The target is 4-aminobutyrate aminotransferase from Legionella cherrii.

Target sequence: MKHVSTLSKVLHTKLSGFKEKYEIVGDFRGLGVMQAIELVEDKTTKEPNKAAADRLTRFCLEHGLVVLSCGGYGNVIRLLMPLSTDVNDLEIGLSIIEKGLKTL

Starting minibinder: DNIYSEEAMEERLEIVQELAEKSGSPVVKEDAEGIKKLLEAYKETKDPIYAILFVQYAQYYIDIVKNQ

Computed backbone of the complex, before any changes:
């Protein structure tokens, strides 16, 4: 019955994987399903990467995925899938994000 | 009352911002900024998706932050 809790677990697993796999993903954070990723020049310096965030935002929107940039440096991308999204559609949305990450 | 009116959404945002201000958690404050950005996107674009997302996420935020 806890659909939102299920979405939260899927997000945490996938975003943790992105953080491990992609140097440009410096962190992920948020409350429950309100998850965001922080884009950096590299994980050691954590220098903000606004250009990557702008490109990823555009890529996602062009592929039908609503995201918004946030943070004082504009390098945090907030994931904003409807709370009624089923797991399969969430995974499609996460695959769009990963494809966008690969273009960076 | 229309929950999708800008007045109703601004009132809901005030609740979100009050909860964020009372919290000592940077993540709680950052999430409130995200909710504010949804309302800003709606005002700029008039795309109803942003109003729909705002209503869902503002209520979700209020529920989880009040329950700690």
């Amino acid at each position: 019955m806890k659909h939102v809790s299920t979405l939260s677990k899927v997000l945490h697993t996938k975003l943790s994987g992105f953080k491990e796999k992609y140097e440009i993903v410096g962190d992920f954070r948020g409350l429950g399903v309100m998850q965001a990723i922080e884009l950096v020049e590299d994980k050691t310096t954590k220098e903000p990467n606004k250009a990557a965030a702008d490109r990823l935002t555009r890529f996602c929107l062009e592929h039908g995925l609503v995201v918004l940039s946030c943070g004082g440096y504009g390098n945090v991308i907030r994931l904003l899938m409807p709370l009624s999204t089923d797991v399969n559609d969430l995974e499609i949305g996460l695959s769009i994000i990963e494809k966008g990450l690969k273009t960076l | 009352d229309n929950i999708y009116s800008e007045e109703a959404m601004e009132e809901r945002l005030e609740i979100v911002q009050e909860l964020a201000e009372k919290s000592g958690s940077p993540v709680v404050k950052e999430d409130a900024e995200g909710i504010k950005k949804l309302l800003e996107a709606y005002k700029e674009t008039k795309d109803p998706i942003y109003a729909i997302l705002f209503v869902q996420y503002a209520q979700y935020y209020i529920d989880i932050v009040k329950n700690q």

All structures and outcomes here are computed, and none has been tested by experiment.

The first candidate has asparagine in place of the binder's Ala41 and threonine in place of Tyr57, and ranks far worse than the start. No reliable pose emerges. Ala41 makes no lasting contact, but Tyr57, on the third helix, lies against the target's Met34, Leu80, Met81 and Leu83 and hydrogen-bonds to the Met81 backbone. Threonine is probably too short to fill this hydrophobic site, though either mutation could be responsible.

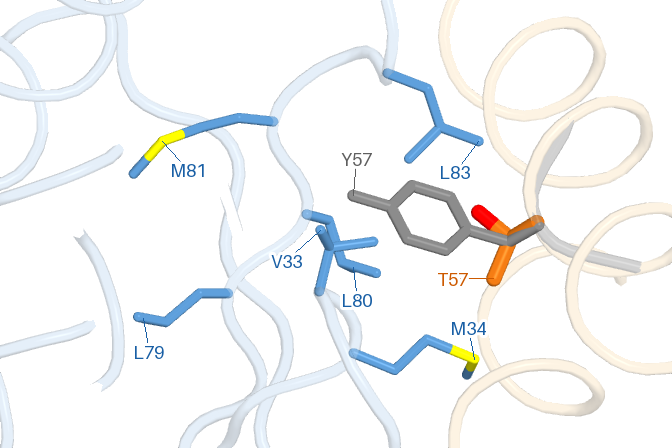
Threonine in place of Tyr57, overlaid on the earlier pose near target Met34, Leu80, Met81 and Leu83, with the old side chain gray, the new orange and target residues blue. Throughout, dashed lines are the polar contacts of just the one model drawn; the text follows the consensus of the predictions, so the two can differ.

Histidine in place of Asp31, with leucine in place of Glu33, is expected to reduce affinity greatly. Again the placement is uncertain. Asp31, on the binder's second helix, sits against the target's Leu31 and Met34, hydrogen-bonding to the Leu31 backbone and pairing with Arg78, while Glu33 only grazes the target's Gly71. A bulky ring may fit poorly between those neighbours.

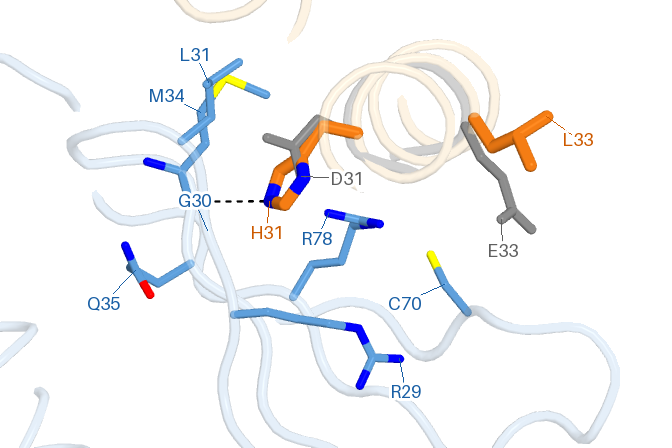
Histidine and leucine in place of Asp31 and Glu33, near target Leu31, Met34 and Arg78.

With lysine in place of Glu30 and leucine in place of Lys37, the binder ranks far worse and has no dependable pose. Glu30 forms a salt bridge with the target's Arg29 and a backbone hydrogen bond with Arg78, and Lys37 rests on the target's Cys70. A positive charge between two arginines plausibly causes repulsion.

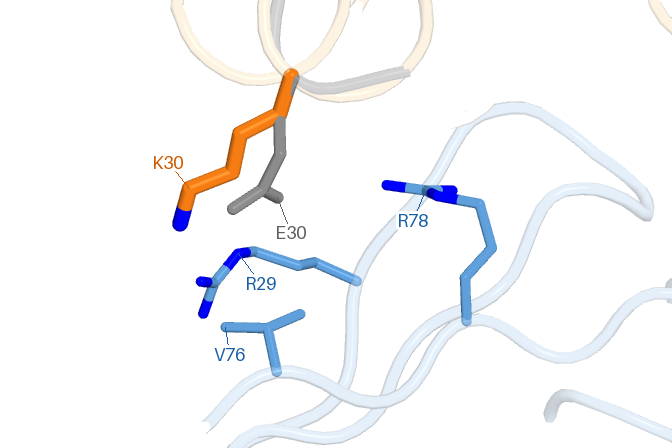
Lysine in place of Glu30, overlaid on the earlier pose beside target Arg29 and Arg78.

Serine in place of Asp1 is expected to enhance affinity, and this candidate becomes the running best. Neither residue holds a contact from the binder's N-terminal loop. The binder's Tyr50 now meets the target's Val66, but the contacts offer no clear explanation for the gain.

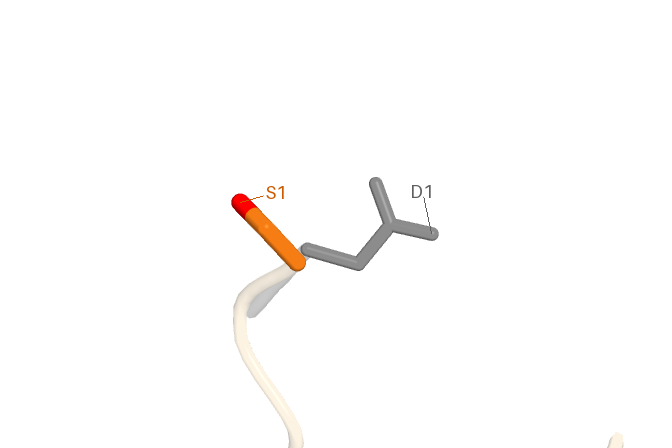
Serine in place of Asp1, with no target residue nearby.

Next come aspartate in place of Glu30 and isoleucine in place of Glu33, which rank far worse than the running best. Asp30 keeps its backbone hydrogen bond to the target's Arg78 and pairs with that arginine, but loses Arg29. Ile33 finds no partner, and the binder's Tyr50 leaves the target's Val66. The result suggests that length matters at position 30 as well as charge.

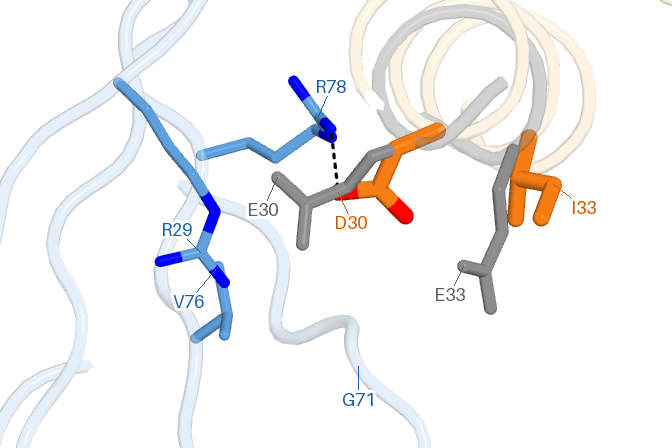
Aspartate and isoleucine in place of Glu30 and Glu33, near target Arg29, Gly71 and Arg78.

Glutamate in place of Asp31, together with lysine in place of Tyr60, is expected to reduce affinity. Glu31 retains the salt bridge to the target's Arg78 but not the hydrogen bond to Leu31. Tyr60 covers the target's Val4, Val33, Met34 and Leu83 and hydrogen-bonds to the Val33 backbone, whereas lysine reaches only Leu83. A flexible, charged chain seems a poor substitute for a ring on this nonpolar surface.

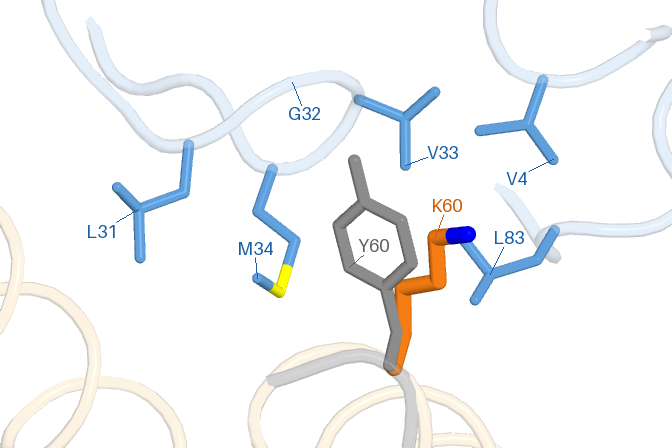
Lysine in place of Tyr60, among target Val4, Val33, Met34 and Leu83.

A candidate with proline in place of Asp31 and glutamate in place of Ile64 ranks about level with the running best, which stays. Proline touches the target's Met34 and Arg78 without a salt bridge, and Glu64 leans on the target's Leu31 as isoleucine does. The binder's Val27 and Val28 lose Leu31, while its Lys37 gains a hydrogen bond to the target's Ser69 backbone. The charge at position 31 thus appears dispensable.

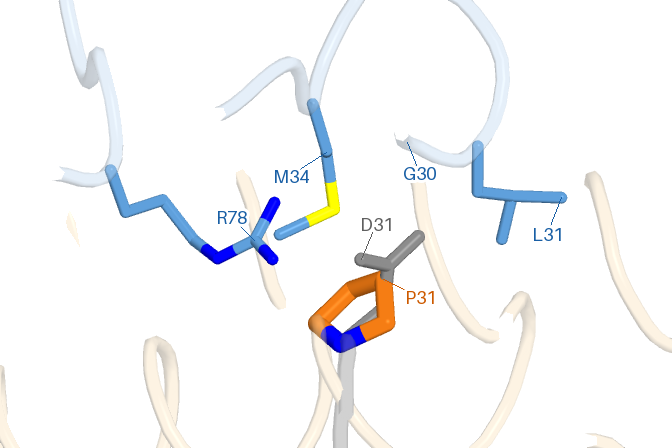
Proline in place of Asp31, beside target Leu31, Met34 and Arg78.

Pairing aspartate in place of Glu30 with methionine in place of Lys37 is expected to reduce affinity sharply. Methionine adds the target's Leu68 to the Cys70 contact, but Asp30 keeps only its backbone hydrogen bond to the target's Arg78. Both candidates with Asp30 lose Arg29, which points to the shorter acid, although neither isolates it.

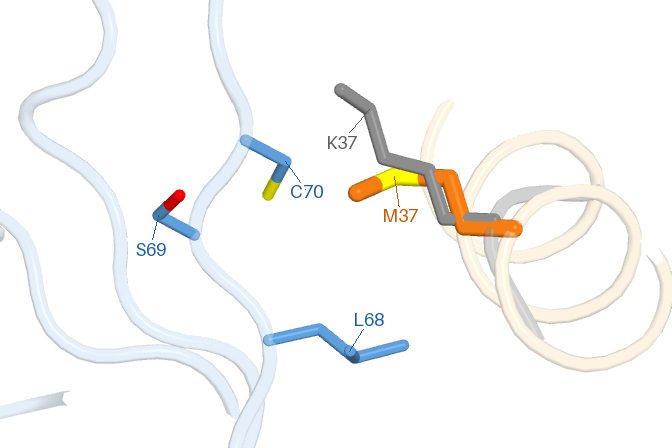
Methionine in place of Lys37, beside target Leu68, Ser69 and Cys70.

With alanine in place of Asp31 and phenylalanine in place of Tyr61, the design ranks better, and both mutations are carried forward. Each new residue still contacts the target's Leu31 and Met34. Ala31 gives up the polar bonds, while the binder's Glu30 takes over the salt bridge to the target's Arg78 and its Glu33 settles against Cys70. Removing a carboxylate and a hydroxyl may suit this greasy patch, but their contributions cannot be separated.

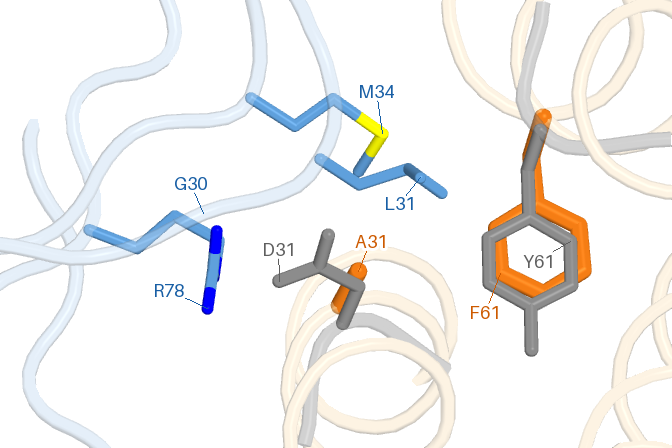
Alanine and phenylalanine in place of Asp31 and Tyr61, near target Leu31, Met34 and Arg78.

The next candidate carries glutamate in place of both Ala31 and Lys36, glycine in place of Lys46 and tyrosine in place of Phe61. It ranks worse. Positions 36 and 46 stay clear of the target, and Tyr61 keeps the ring's contacts. Glu31 pairs with the target's Arg78, while Glu30 loses that bridge and Glu33 loses the target's Cys70 and Gly71. The acids at 30 and 31 may be competing for one arginine.

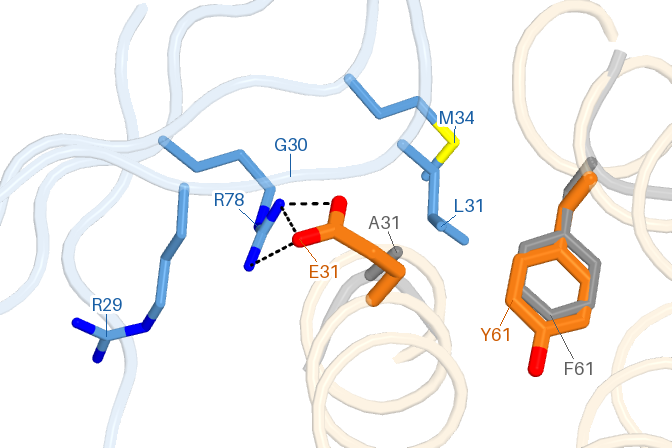
Glutamate and tyrosine in place of Ala31 and Phe61, near target Leu31, Met34 and Arg78.

Aspartate in place of Ser1, lysine in place of Glu7, valine in place of Ala41 and arginine in place of Ile49 are together expected to reduce affinity. Positions 1 and 7 make no stable contact, Val41 brushes the target's Leu68, and Arg49, like isoleucine, only skims the target's Val66. These contacts explain little, although restoring Asp1 undoes an earlier gain.

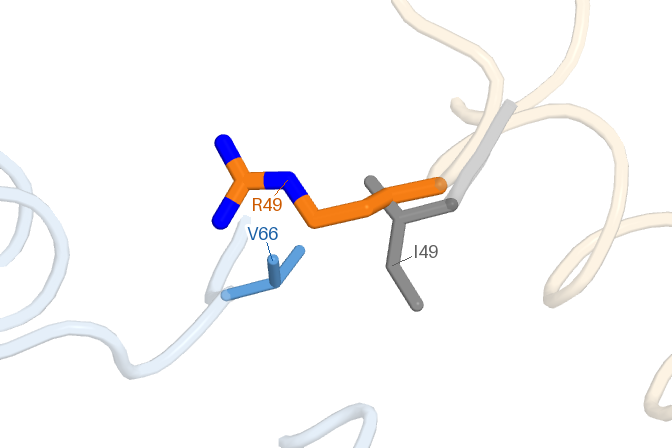
Arginine in place of Ile49, near target Val66.

Glutamate in place of Ala31, aspartate in place of Glu33, leucine in place of Phe61 and serine in place of Val65 give a candidate that ranks far worse. Glu31 again takes the target's Arg78 from Glu30. Asp33 loses the packing against the target's Cys70 and the hydrogen bond to the Gly71 backbone. Leu61 hardly reaches the target's Leu31 and Met34, and Ser65 drops a faint contact with Leu31. Thinner cover over this hydrophobic patch probably contributes.

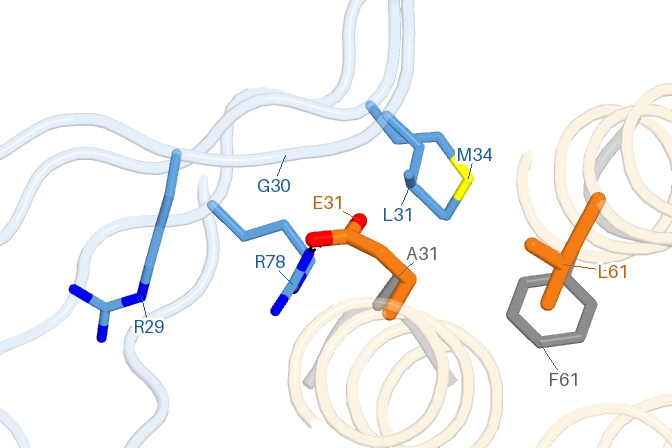
Glutamate and leucine in place of Ala31 and Phe61, near target Leu31, Met34 and Arg78.

Methionine in place of Tyr57 leaves predicted affinity essentially unchanged and is not retained. It still lies against the target's Met34, Leu80 and Leu83, but loses Met81, which the binder's Leu53 now touches. Since this mutation stands alone, it suggests that hydrophobic bulk matters more here than the tyrosine's hydrogen bond.

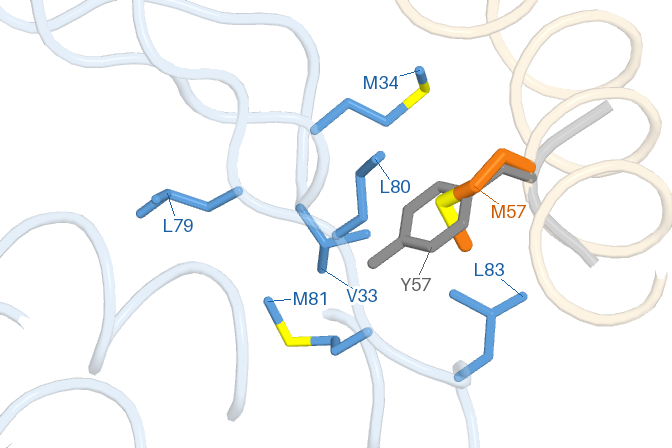
Methionine in place of Tyr57, among target Met34, Leu80, Met81 and Leu83.

With valine in place of Ala31, aspartate in place of Glu33, arginine in place of Leu53 and glutamine in place of Tyr57, the ranking is about the same and the running best stands. The binder, however, docks differently. Val31 meets the target's Met34, Arg78 and Leu80, and Asp33 has no partner. Arg53 keeps the target's Val66 but loses Pro82, while Gln57 moves to Val66 and Leu68. The tie therefore says little about what the original pose tolerates.

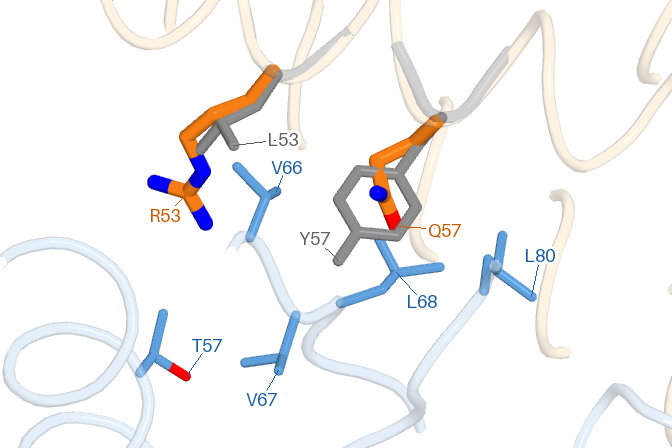
Arginine and glutamine in place of Leu53 and Tyr57, with the old binder overlaid on the new pose, near target Val66, Leu68 and Leu80.

Glutamate in place of both Ile15 and Ile64, isoleucine in place of Val27 and serine in place of Gly34 are expected to enhance affinity, giving a new running best. Glu15 is away from the interface, while Ile27 and Glu64 preserve contacts with the target's Gly30 and Leu31, respectively. Where glycine scarcely reaches the target, Ser34 presses against its Arg78 and hydrogen-bonds to it. That bond is a plausible source of the gain, but no candidate tests it alone.

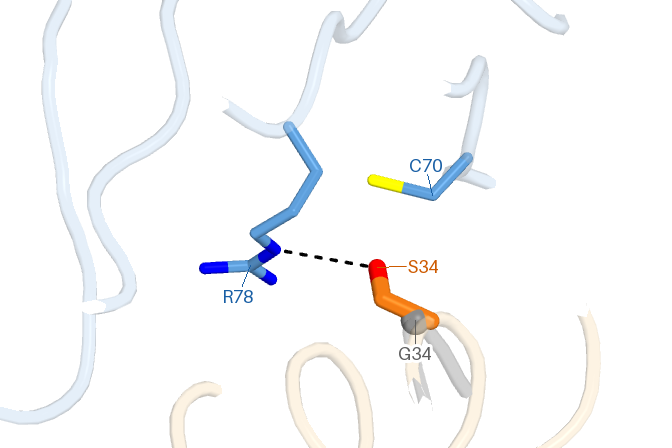
Serine in place of Gly34, beside target Cys70 and Arg78.

Arginine in place of Lys66 makes no appreciable difference to the ranking and is not kept. Neither side chain engages the target from the end of the third helix. The binder's Glu30 loses its salt bridge to the target's Arg78, with no evident cost.

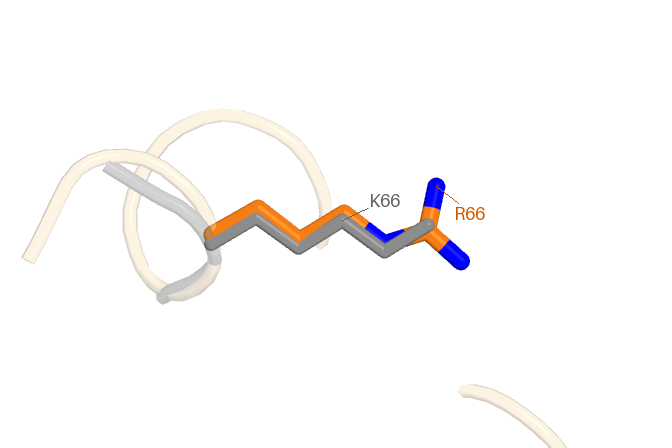
Arginine in place of Lys66, with no target residue nearby.

The best design overall carries Ser1, Glu15, Ile27, Ala31, Ser34, Phe61 and Glu64. It ranks far better than the start, and its interface is predicted with confidence.

Final sequence: SNIYSEEAMEERLEEVQELAEKSGSPIVKEAAESIKKLLEAYKETKDPIYAILFVQYAQYFIDEVKNQ

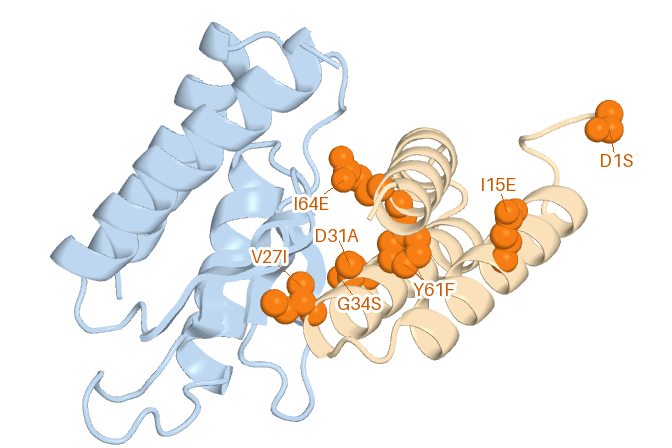
The final complex, with the target pale blue, the binder pale orange and side chains that differ from the start as orange spheres.

The predictions favor a binder that covers the target's hydrophobic surface while satisfying its arginines. On the third helix, this means a large hydrophobic residue, tyrosine or methionine, at position 57, tyrosine at 60 and an aromatic ring at 61, together spanning the target's Leu31, Met34, Leu80 and Leu83. The binder's Ile35, Leu38 and Leu53 extend that cover, and its Gln56 hydrogen-bonds to the target's Leu83 backbone. On the second helix, the favored arrangement is glutamate at 30 for the target's Arg29 and Arg78, a small uncharged residue at 31, glutamate at 33 against the target's Cys70 and serine at 34 beside Arg78. The predictions argue against lysine or aspartate at 30, histidine or glutamate at 31, threonine at 57, lysine at 60 and leucine at 61, although each of these is seen only alongside other mutations.